# Varying a minibinder against a bacterial plasmid stabilization system protein

Target, a bacterial plasmid stabilization system protein: MERNEKVYQVIIASDANERMYDHFEFLARVSVNAANMLLDGLLKDIRNLRTDPFRYPVYNRPYLPVGKYHYILLNKRYRIVYQIIGNQVFVDDIQDCRQDDDKSILNK

Starting binder: HYKDKNGKAYGIDLSTLEEIALLAKAGKFDEAFAVIEKIREKISPELLEQFEFPVELLKELAAQ

Here is the predicted structure of the unmutated complex.
């Protein structure tokens, strides 16, 4: 069943990867285990974008085109923001919801 | 779309990122660095550093 679905190539943009590293490094200074669990959780959620990436909620902000972005919320804390272009999914931001509600790297 | 001023990618394919992470978590640090070396000329220097530093950090912690 799932093997008949369209498969998307998932690409993590440099800015999103930098944010993921920043989150990882911050936690690793306190607990390497916590940092590894975060990385595992993020990569697991991002891997799911290979199939059926439209199933997750639309990510709306005043500075973004309507309907262009979607998001996954991990542990009620980290938001994986991505867009779908053709057969590719681009992860453009990985936000800490406590810090990033005011600003986003997508707000340029 | 996702390239810098020198034509180098601002993004990395998920499967490559997963390979680096899996190797580093298994303690196969030389293999993780070898994967990074294969993509070095194709990605921006900023993105390259984002892979090397976490792998080096994990290597240092494993040596304790």
């Amino acid at each position: 069943m799932e093997r008949n679905e369209k498969v998307y190539q998932v690409i993590i943009a440099s800015d999103a990867n930098e944010r993921m590293y920043d989150h990882f490094e911050f936690l690793a200074r306190v607990s390497v285990n916590a940092a590894n669990m975060l990385l595992d959780g993020l990569l697991k959620d991002i891997r799911n974008l290979r199939t059926d990436p439209f199933r997750y909620p639309v990510y709306n902000r005043p500075y973004l085109p309507v309907g262009k972005y979607h998001y996954i919320l991990l542990n009620k804390r980290y938001r994986i923001v991505y867009q779908i272009i053709g057969n590719q999914v681009f992860v453009d931001d990985i936000q800490d919801c406590r810090q990033d509600d005011d600003k986003s790297i997508l707000n340029k | 779309h996702y390239k810098d001023k020198n034509g180098k990618a601002y993004g990395i394919d998920l499967s490559t990122l997963e390979e680096i992470a899996l190797l580093a978590k298994a303690g196969k640090f030389d293999e993780a660095f070898a994967v990074i070396e294969k993509i070095r000329e194709k990605i921006s220097p900023e993105l390259l550093e984002q892979f090397e530093f976490p792998v080096e950090l994990l290597k240092e912690l494993a040596a304790q």

Binding was never measured; all structures and outcomes here were computed predictions.

## D13N and L57Y

Binder D13 hydrogen-bonded to target Q9, and binder L57 grazed target A28. Here D13N with L57Y sharply lowered predicted binding, so the starting design remained the parent sequence. The mutant could not be placed reliably, leaving the cause unclear.

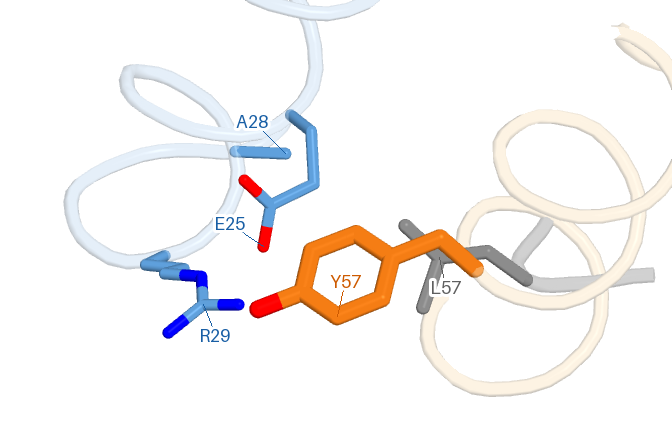
L57Y near target E25, A28 and R29, with the old side chain gray, the new one orange and target residues blue. The close-ups each come from a single predicted structure, whose polar contacts are dashed; a bond that most other predictions lack is treated as absent in the text.

## Y10T

Binder Y10, in a loop, shared a backbone hydrogen bond with target S14. Carrying Y10T, the modelled complex appeared far more stable, and this mutant became the parent sequence. Threonine kept the bond, while some packing elsewhere disappeared. The contacts did not explain the gain.

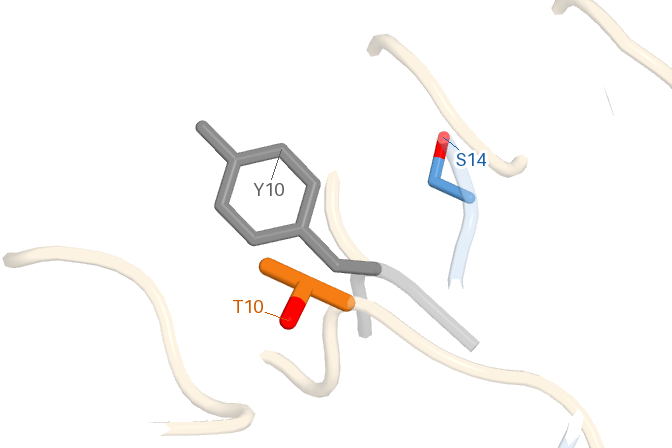
Y10T beside target S14.

## I12S and D13V

On the binder's strand, I12 paired backbones with target I12, and D13 bonded to target Q9. As a result of I12S and D13V, much predicted affinity was lost. No dependable pose emerged; either change may have disturbed the strand pairing.

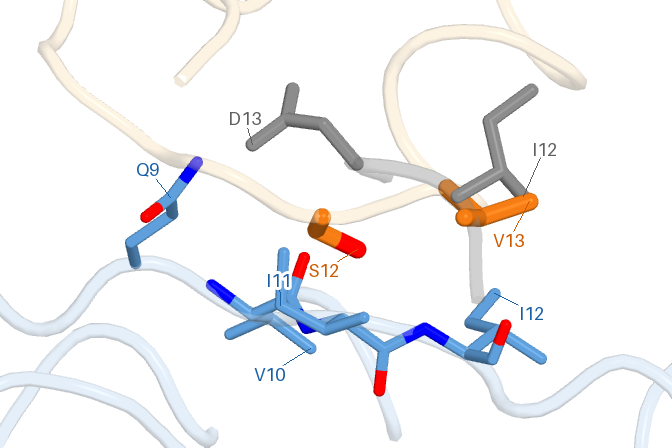
I12S and D13V laid onto the parent's pose, beside target Q9 to I12.

## L14V and E18D

In the binder's first helix, L14 packed against target V10, I46 and R47, and E18 formed a salt bridge with that arginine. Carrying L14V and E18D, the binder was expected to attach less firmly. Both shorter side chains kept these partners, so the contacts offered no clear reason.

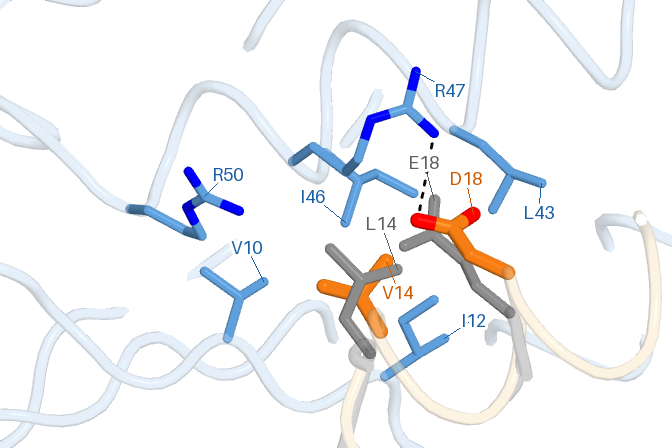
L14V and E18D near target V10, I46 and R47.

## G11E, L14F and L17Y

Binder G11 skimmed the target strand, L14 lay against target V10, I46 and R47, and L17 brushed target I12, N17 and L43. The G11E, L14F, L17Y mutant looked like a worse binder than the parent sequence in the prediction. All three added packing, but binder Y2 lost its hydrogen bonds to target Q83 and D92, possibly a greater cost.

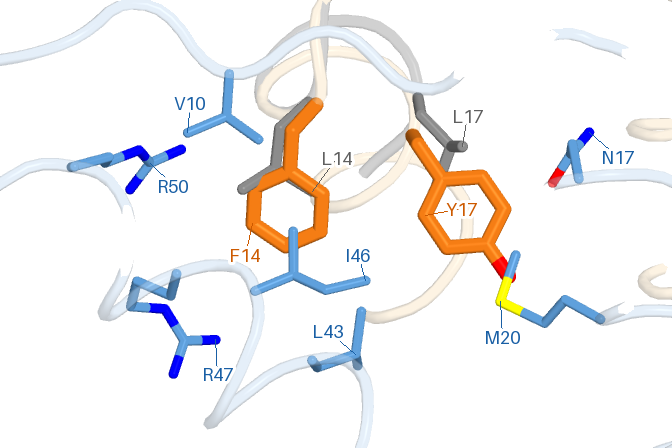
L14F and L17Y near target V10, N17, L43 and R47.

## I12F, E46N and L47Y

Binder I12 paired with the target strand; in the third helix, L47 rested on target S14 and E46 grazed it. Here I12F, E46N and L47Y lowered computed binding. F12 packed against target I12 and N17, and Y47 bonded to target D15. Hydrogen bonds from binder Y2 to target Q83 and binder Q50 to target S14 were lost, perhaps outweighing those additions.

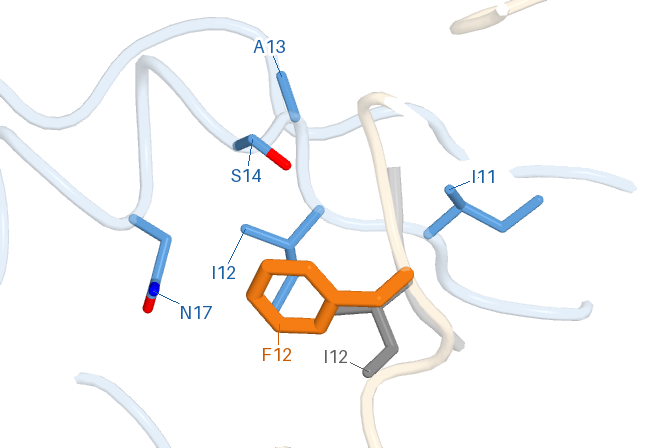
I12F near target I12 and N17.

## L14A and Q50R

Binder L14 touched target V10, I46 and R47, while binder Q50 hydrogen-bonded to target S14 and N17. Carrying L14A and Q50R, the predicted complex appeared less stable than the parent's. Alanine no longer reached target I46 or R47, and arginine traded the N17 bond for a salt bridge with target E18. Either loss could have mattered.

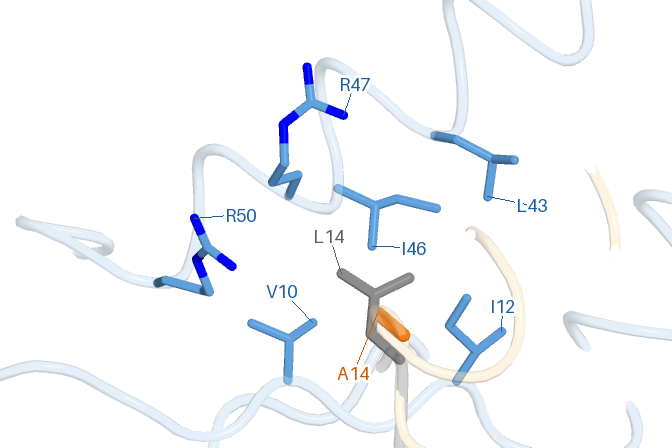
L14A near target V10, I12, I46 and R47.

## G11S

Binder G11 lay lightly against target residues I11 to S14. As a result of G11S, a large amount of predicted affinity was lost. The binder's placement became uncertain, so no contact could be blamed.

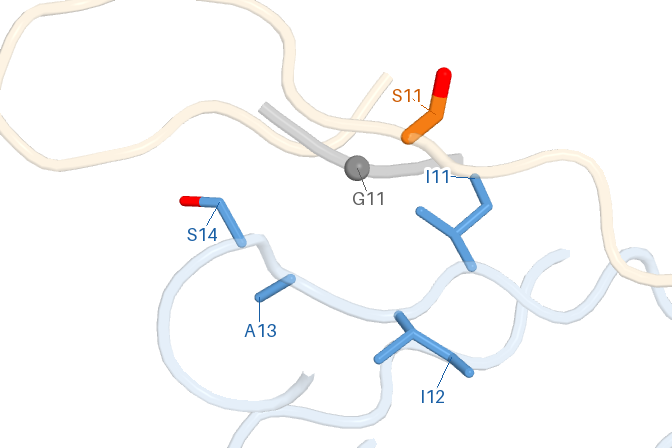
G11S beside target I11 to S14.

## G11S, A21V and L61M

Binder G11 skimmed the target strand, while A21 and L61 had no lasting target contact. Carrying G11S, A21V and L61M, the binder was predicted to attach more firmly, and this became the parent sequence. S11 still only skimmed the strand, V21 grazed target Y21, M61 found no steady partner, and binder Y2 gained packing on target A13. Since G11S alone had fared badly, one or both helix changes presumably compensated, though the contacts hardly showed how.

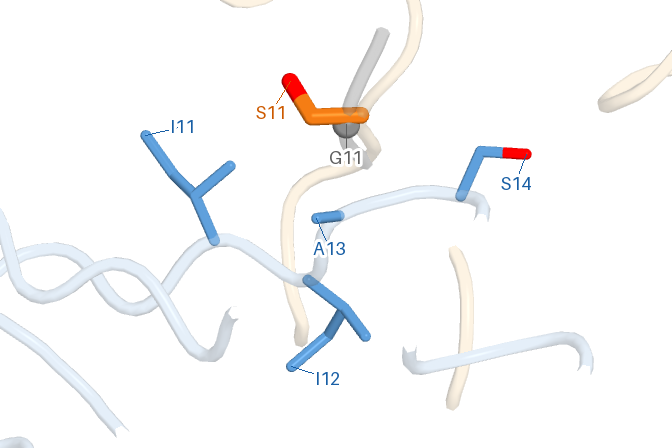
G11S in the triple mutant, beside target I11 to S14.

## K38R

Binder K38, in the second helix, had no persistent target partner. The modelled K38R mutant looked like neither a better nor a worse binder, and the parent sequence was retained. Arginine also found no partner, as might be expected of a charge-preserving swap away from the interface.

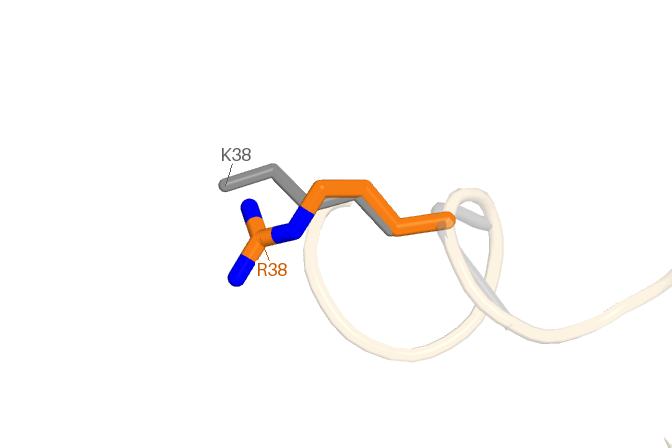
K38R, with no target residue close enough to draw.

## L14F, R40K and Q50R

Binder L14 touched target V10, I46 and R47, R40 had no steady partner, and Q50 bonded to target S14 and N17. Here L14F, R40K and Q50R lowered predicted binding. F14 added contacts with target I12, L43 and R50, and K40 stayed unengaged. Binder R50 formed a salt bridge with target D22 but lacked glutamine's hydrogen bonds, possibly a poor exchange.

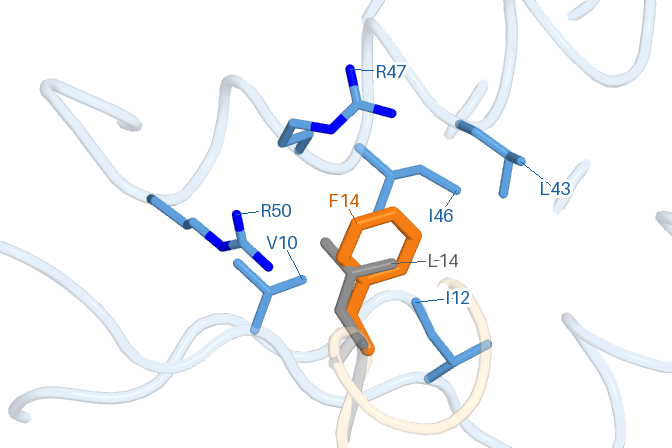
L14F among target V10, I12, L43, I46, R47 and R50.

## S11W, I12L and V21F

Binder S11 and I12 ran along the target strand, and V21 grazed target Y21. Carrying S11W, I12L and V21F, the computed complex appeared far less stable. W11 packed against target I11, L12 kept the backbone bond, and F21 reached target L39. Binder Y2 lost packing on target D92, hinting that added bulk shifted the fit.

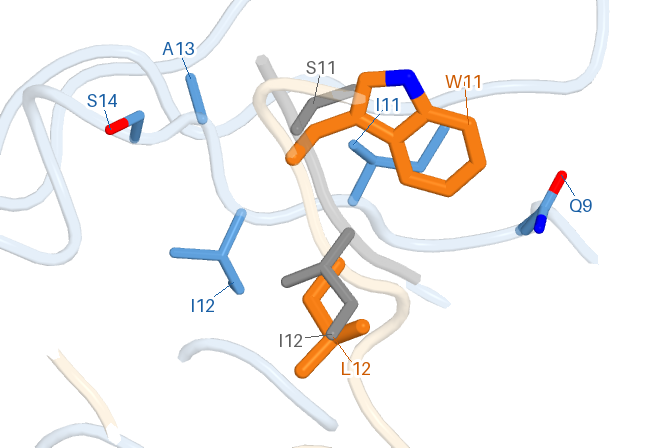
S11W and I12L beside target I11, I12 and A13.

## Y2R

Binder Y2 lay against target A13, F90 and D92 and hydrogen-bonded to target Q83 and D92. As a result of Y2R, predicted affinity fell steeply. Arginine made only a salt bridge with D92, suggesting that charge could not replace a ring that both packed and carried a hydroxyl.

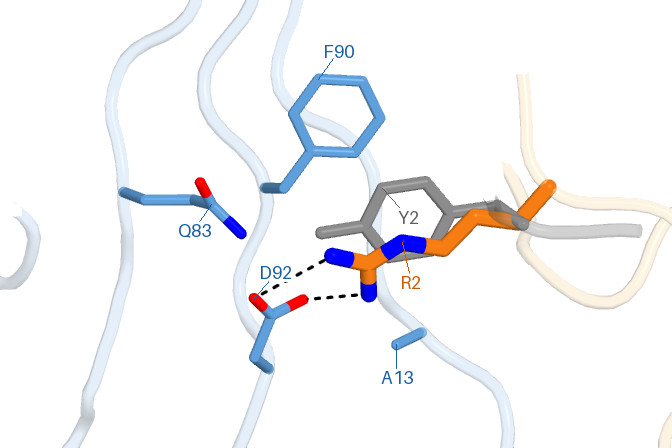
Y2R near target A13, Q83, F90 and D92.

## L47F and Q50F

Binder L47 rested on target S14, and Q50 bonded to target S14 and N17. Carrying L47F and Q50F, the binder was expected to hold less firmly. F47 packed against both residues, while F50 touched target E18 and made a backbone hydrogen bond to N17. Losing glutamine's bonds to S14 was a plausible cost.

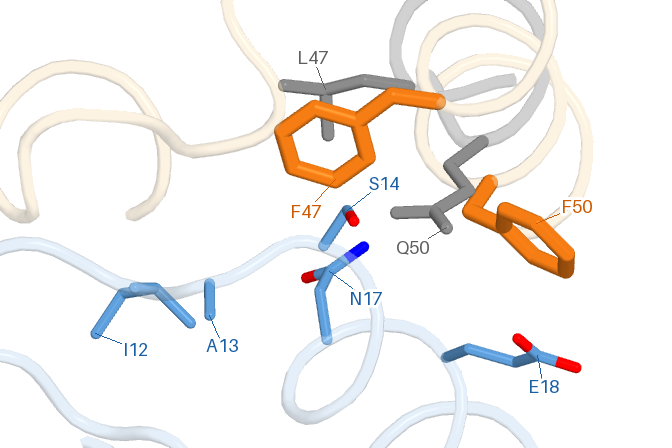
L47F and Q50F near target S14, N17 and E18.

## F53A and P54L

Binder F53 and P54, in the third helix, made no consistent target contact in the parent sequence. The F53A, P54L mutant looked like a better binder in the prediction and became the new parent. A53 packed against target Y21, and L54 against target Y21 and F24. Removing proline may have steadied the helix while leucine covered these rings, but neither change was tested alone.

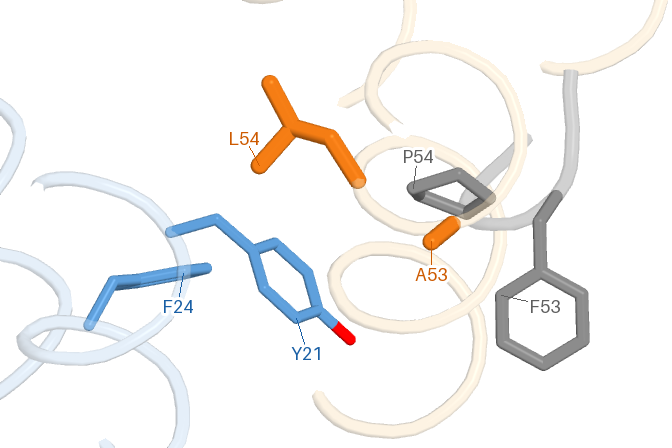
F53A and P54L beside target Y21 and F24.

## Y2F, L17M and M61F

Binder Y2 bonded to target Q83 and D92, L17 touched target L43, and M61 now lay against target F24, A28 and V32. Here Y2F, L17M and M61F lowered modelled binding. F61 kept the same partners, M17 moved to target I12 and M20, and F2 retained only target F90. The missing hydroxyl was a likely contributor.

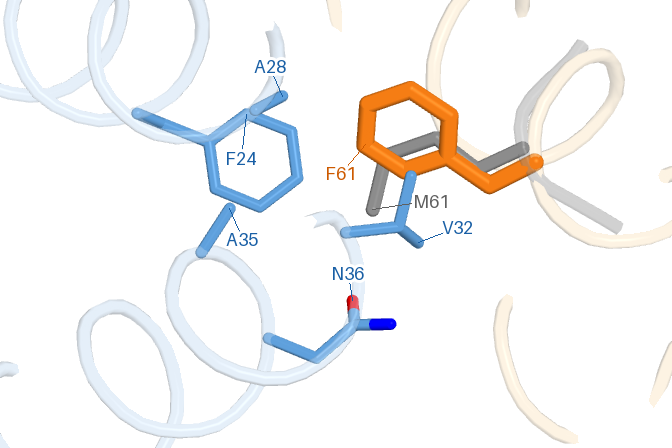
M61F near target F24, A28 and V32.

## S11E and L14F

Binder S11 brushed the target strand, and L14 packed against target V10, I46 and R47. Carrying S11E and L14F, the predicted complex appeared less stable. E11 touched target I11 and F14 again spread further, but binder Y2 lost target A13 and Q83, and binder L17 lost target L43. The larger residues may have displaced existing contacts.

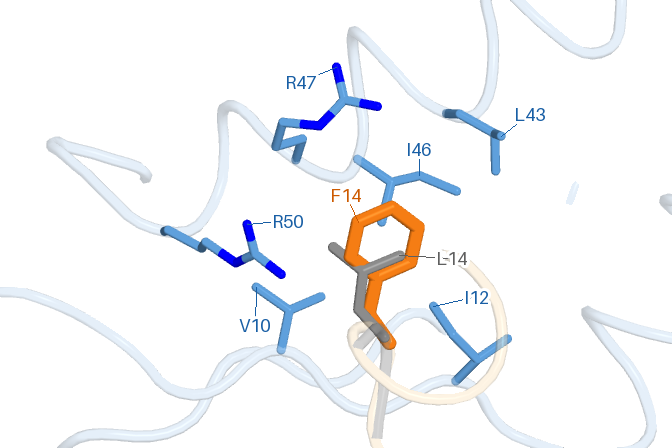
L14F near target V10, L43, I46 and R47.

## L14D and F51Y

Binder L14 covered target V10, I46 and R47, while F51 just reached target N17. As a result of L14D and F51Y, computed affinity was lost. D14 formed a salt bridge with target R50 but left R47, and Y51 hydrogen-bonded to N17. Placing a charge against nonpolar side chains probably cost more than these bonds returned.

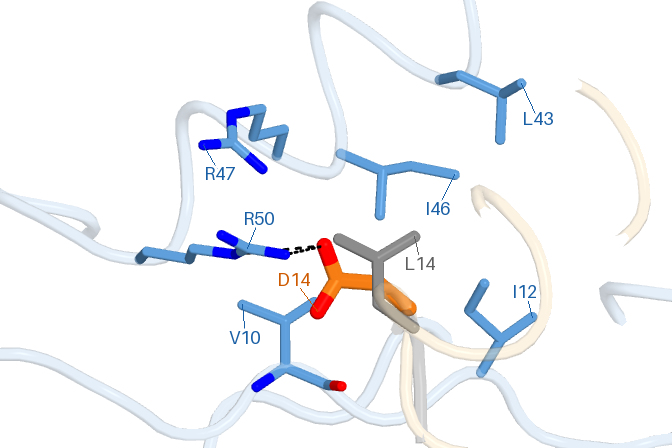
L14D near target V10, I46, R47 and R50.

## V21F

Binder V21 packed against target L43. Carrying V21F, the binder was predicted to attach less firmly. F21 kept L43 and added target L39, while binder E18 lost packing on target R47. The ring may have been too large for the helices to sit closely together.

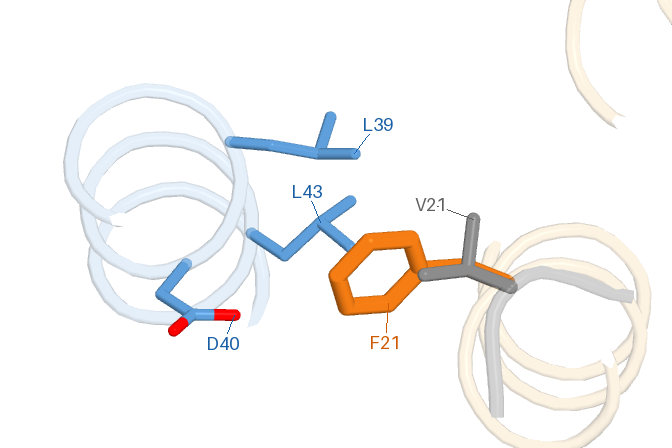
V21F near target L39, D40 and L43.

## What this target wants from a binder

The best design carried Y10T, G11S, A21V, F53A, P54L and L61M, and was predicted to bind far better than the start.

Final sequence: HYKDKNGKATSIDLSTLEEIVLLAKAGKFDEAFAVIEKIREKISPELLEQFEALVELLKEMAAQ

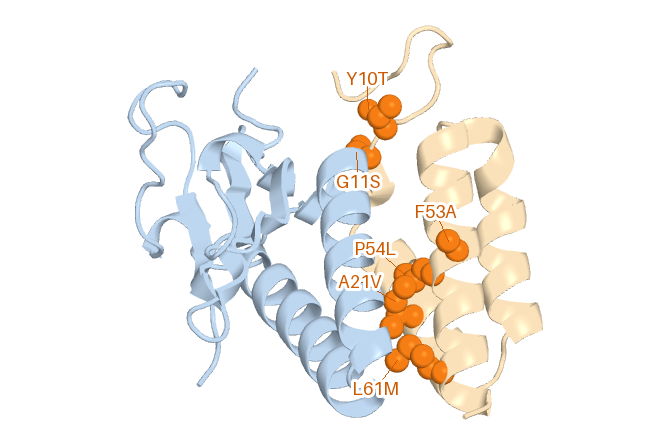
The final complex, with the target pale blue, the binder pale orange and side chains that differ from the start as orange spheres.

The predictions favored a binder whose backbone at positions 10, 12 and 14 paired with target S14, I12 and V10. Threonine was preferred to tyrosine at 10. Tyrosine at 2 supplied a ring for target F90 and a hydroxyl for target Q83 and D92. The favored polar contacts also included binder Q50 with target S14 and N17, binder D13 with target Q9, and salt bridges from binder E18 and K25 to target R47 and D40.

Elsewhere, the predictions favored modest nonpolar side chains: leucine at 14 against target V10 and I46, leucine at 17 and valine at 21 against target L43, and binder A53, L54, L57, L58 and M61 along the target surface running from Y21 and F24 to V32.

They disfavored arginine at 2, phenylalanine at 21, and serine at 11 without its accompanying changes. Every mutant replacing binder I12, D13, L14, L17 or Q50 also fared worse, although none of those changes was tested alone. Extra bulk or a new salt bridge was generally a poor predicted trade when existing hydrogen bonds or packing were lost.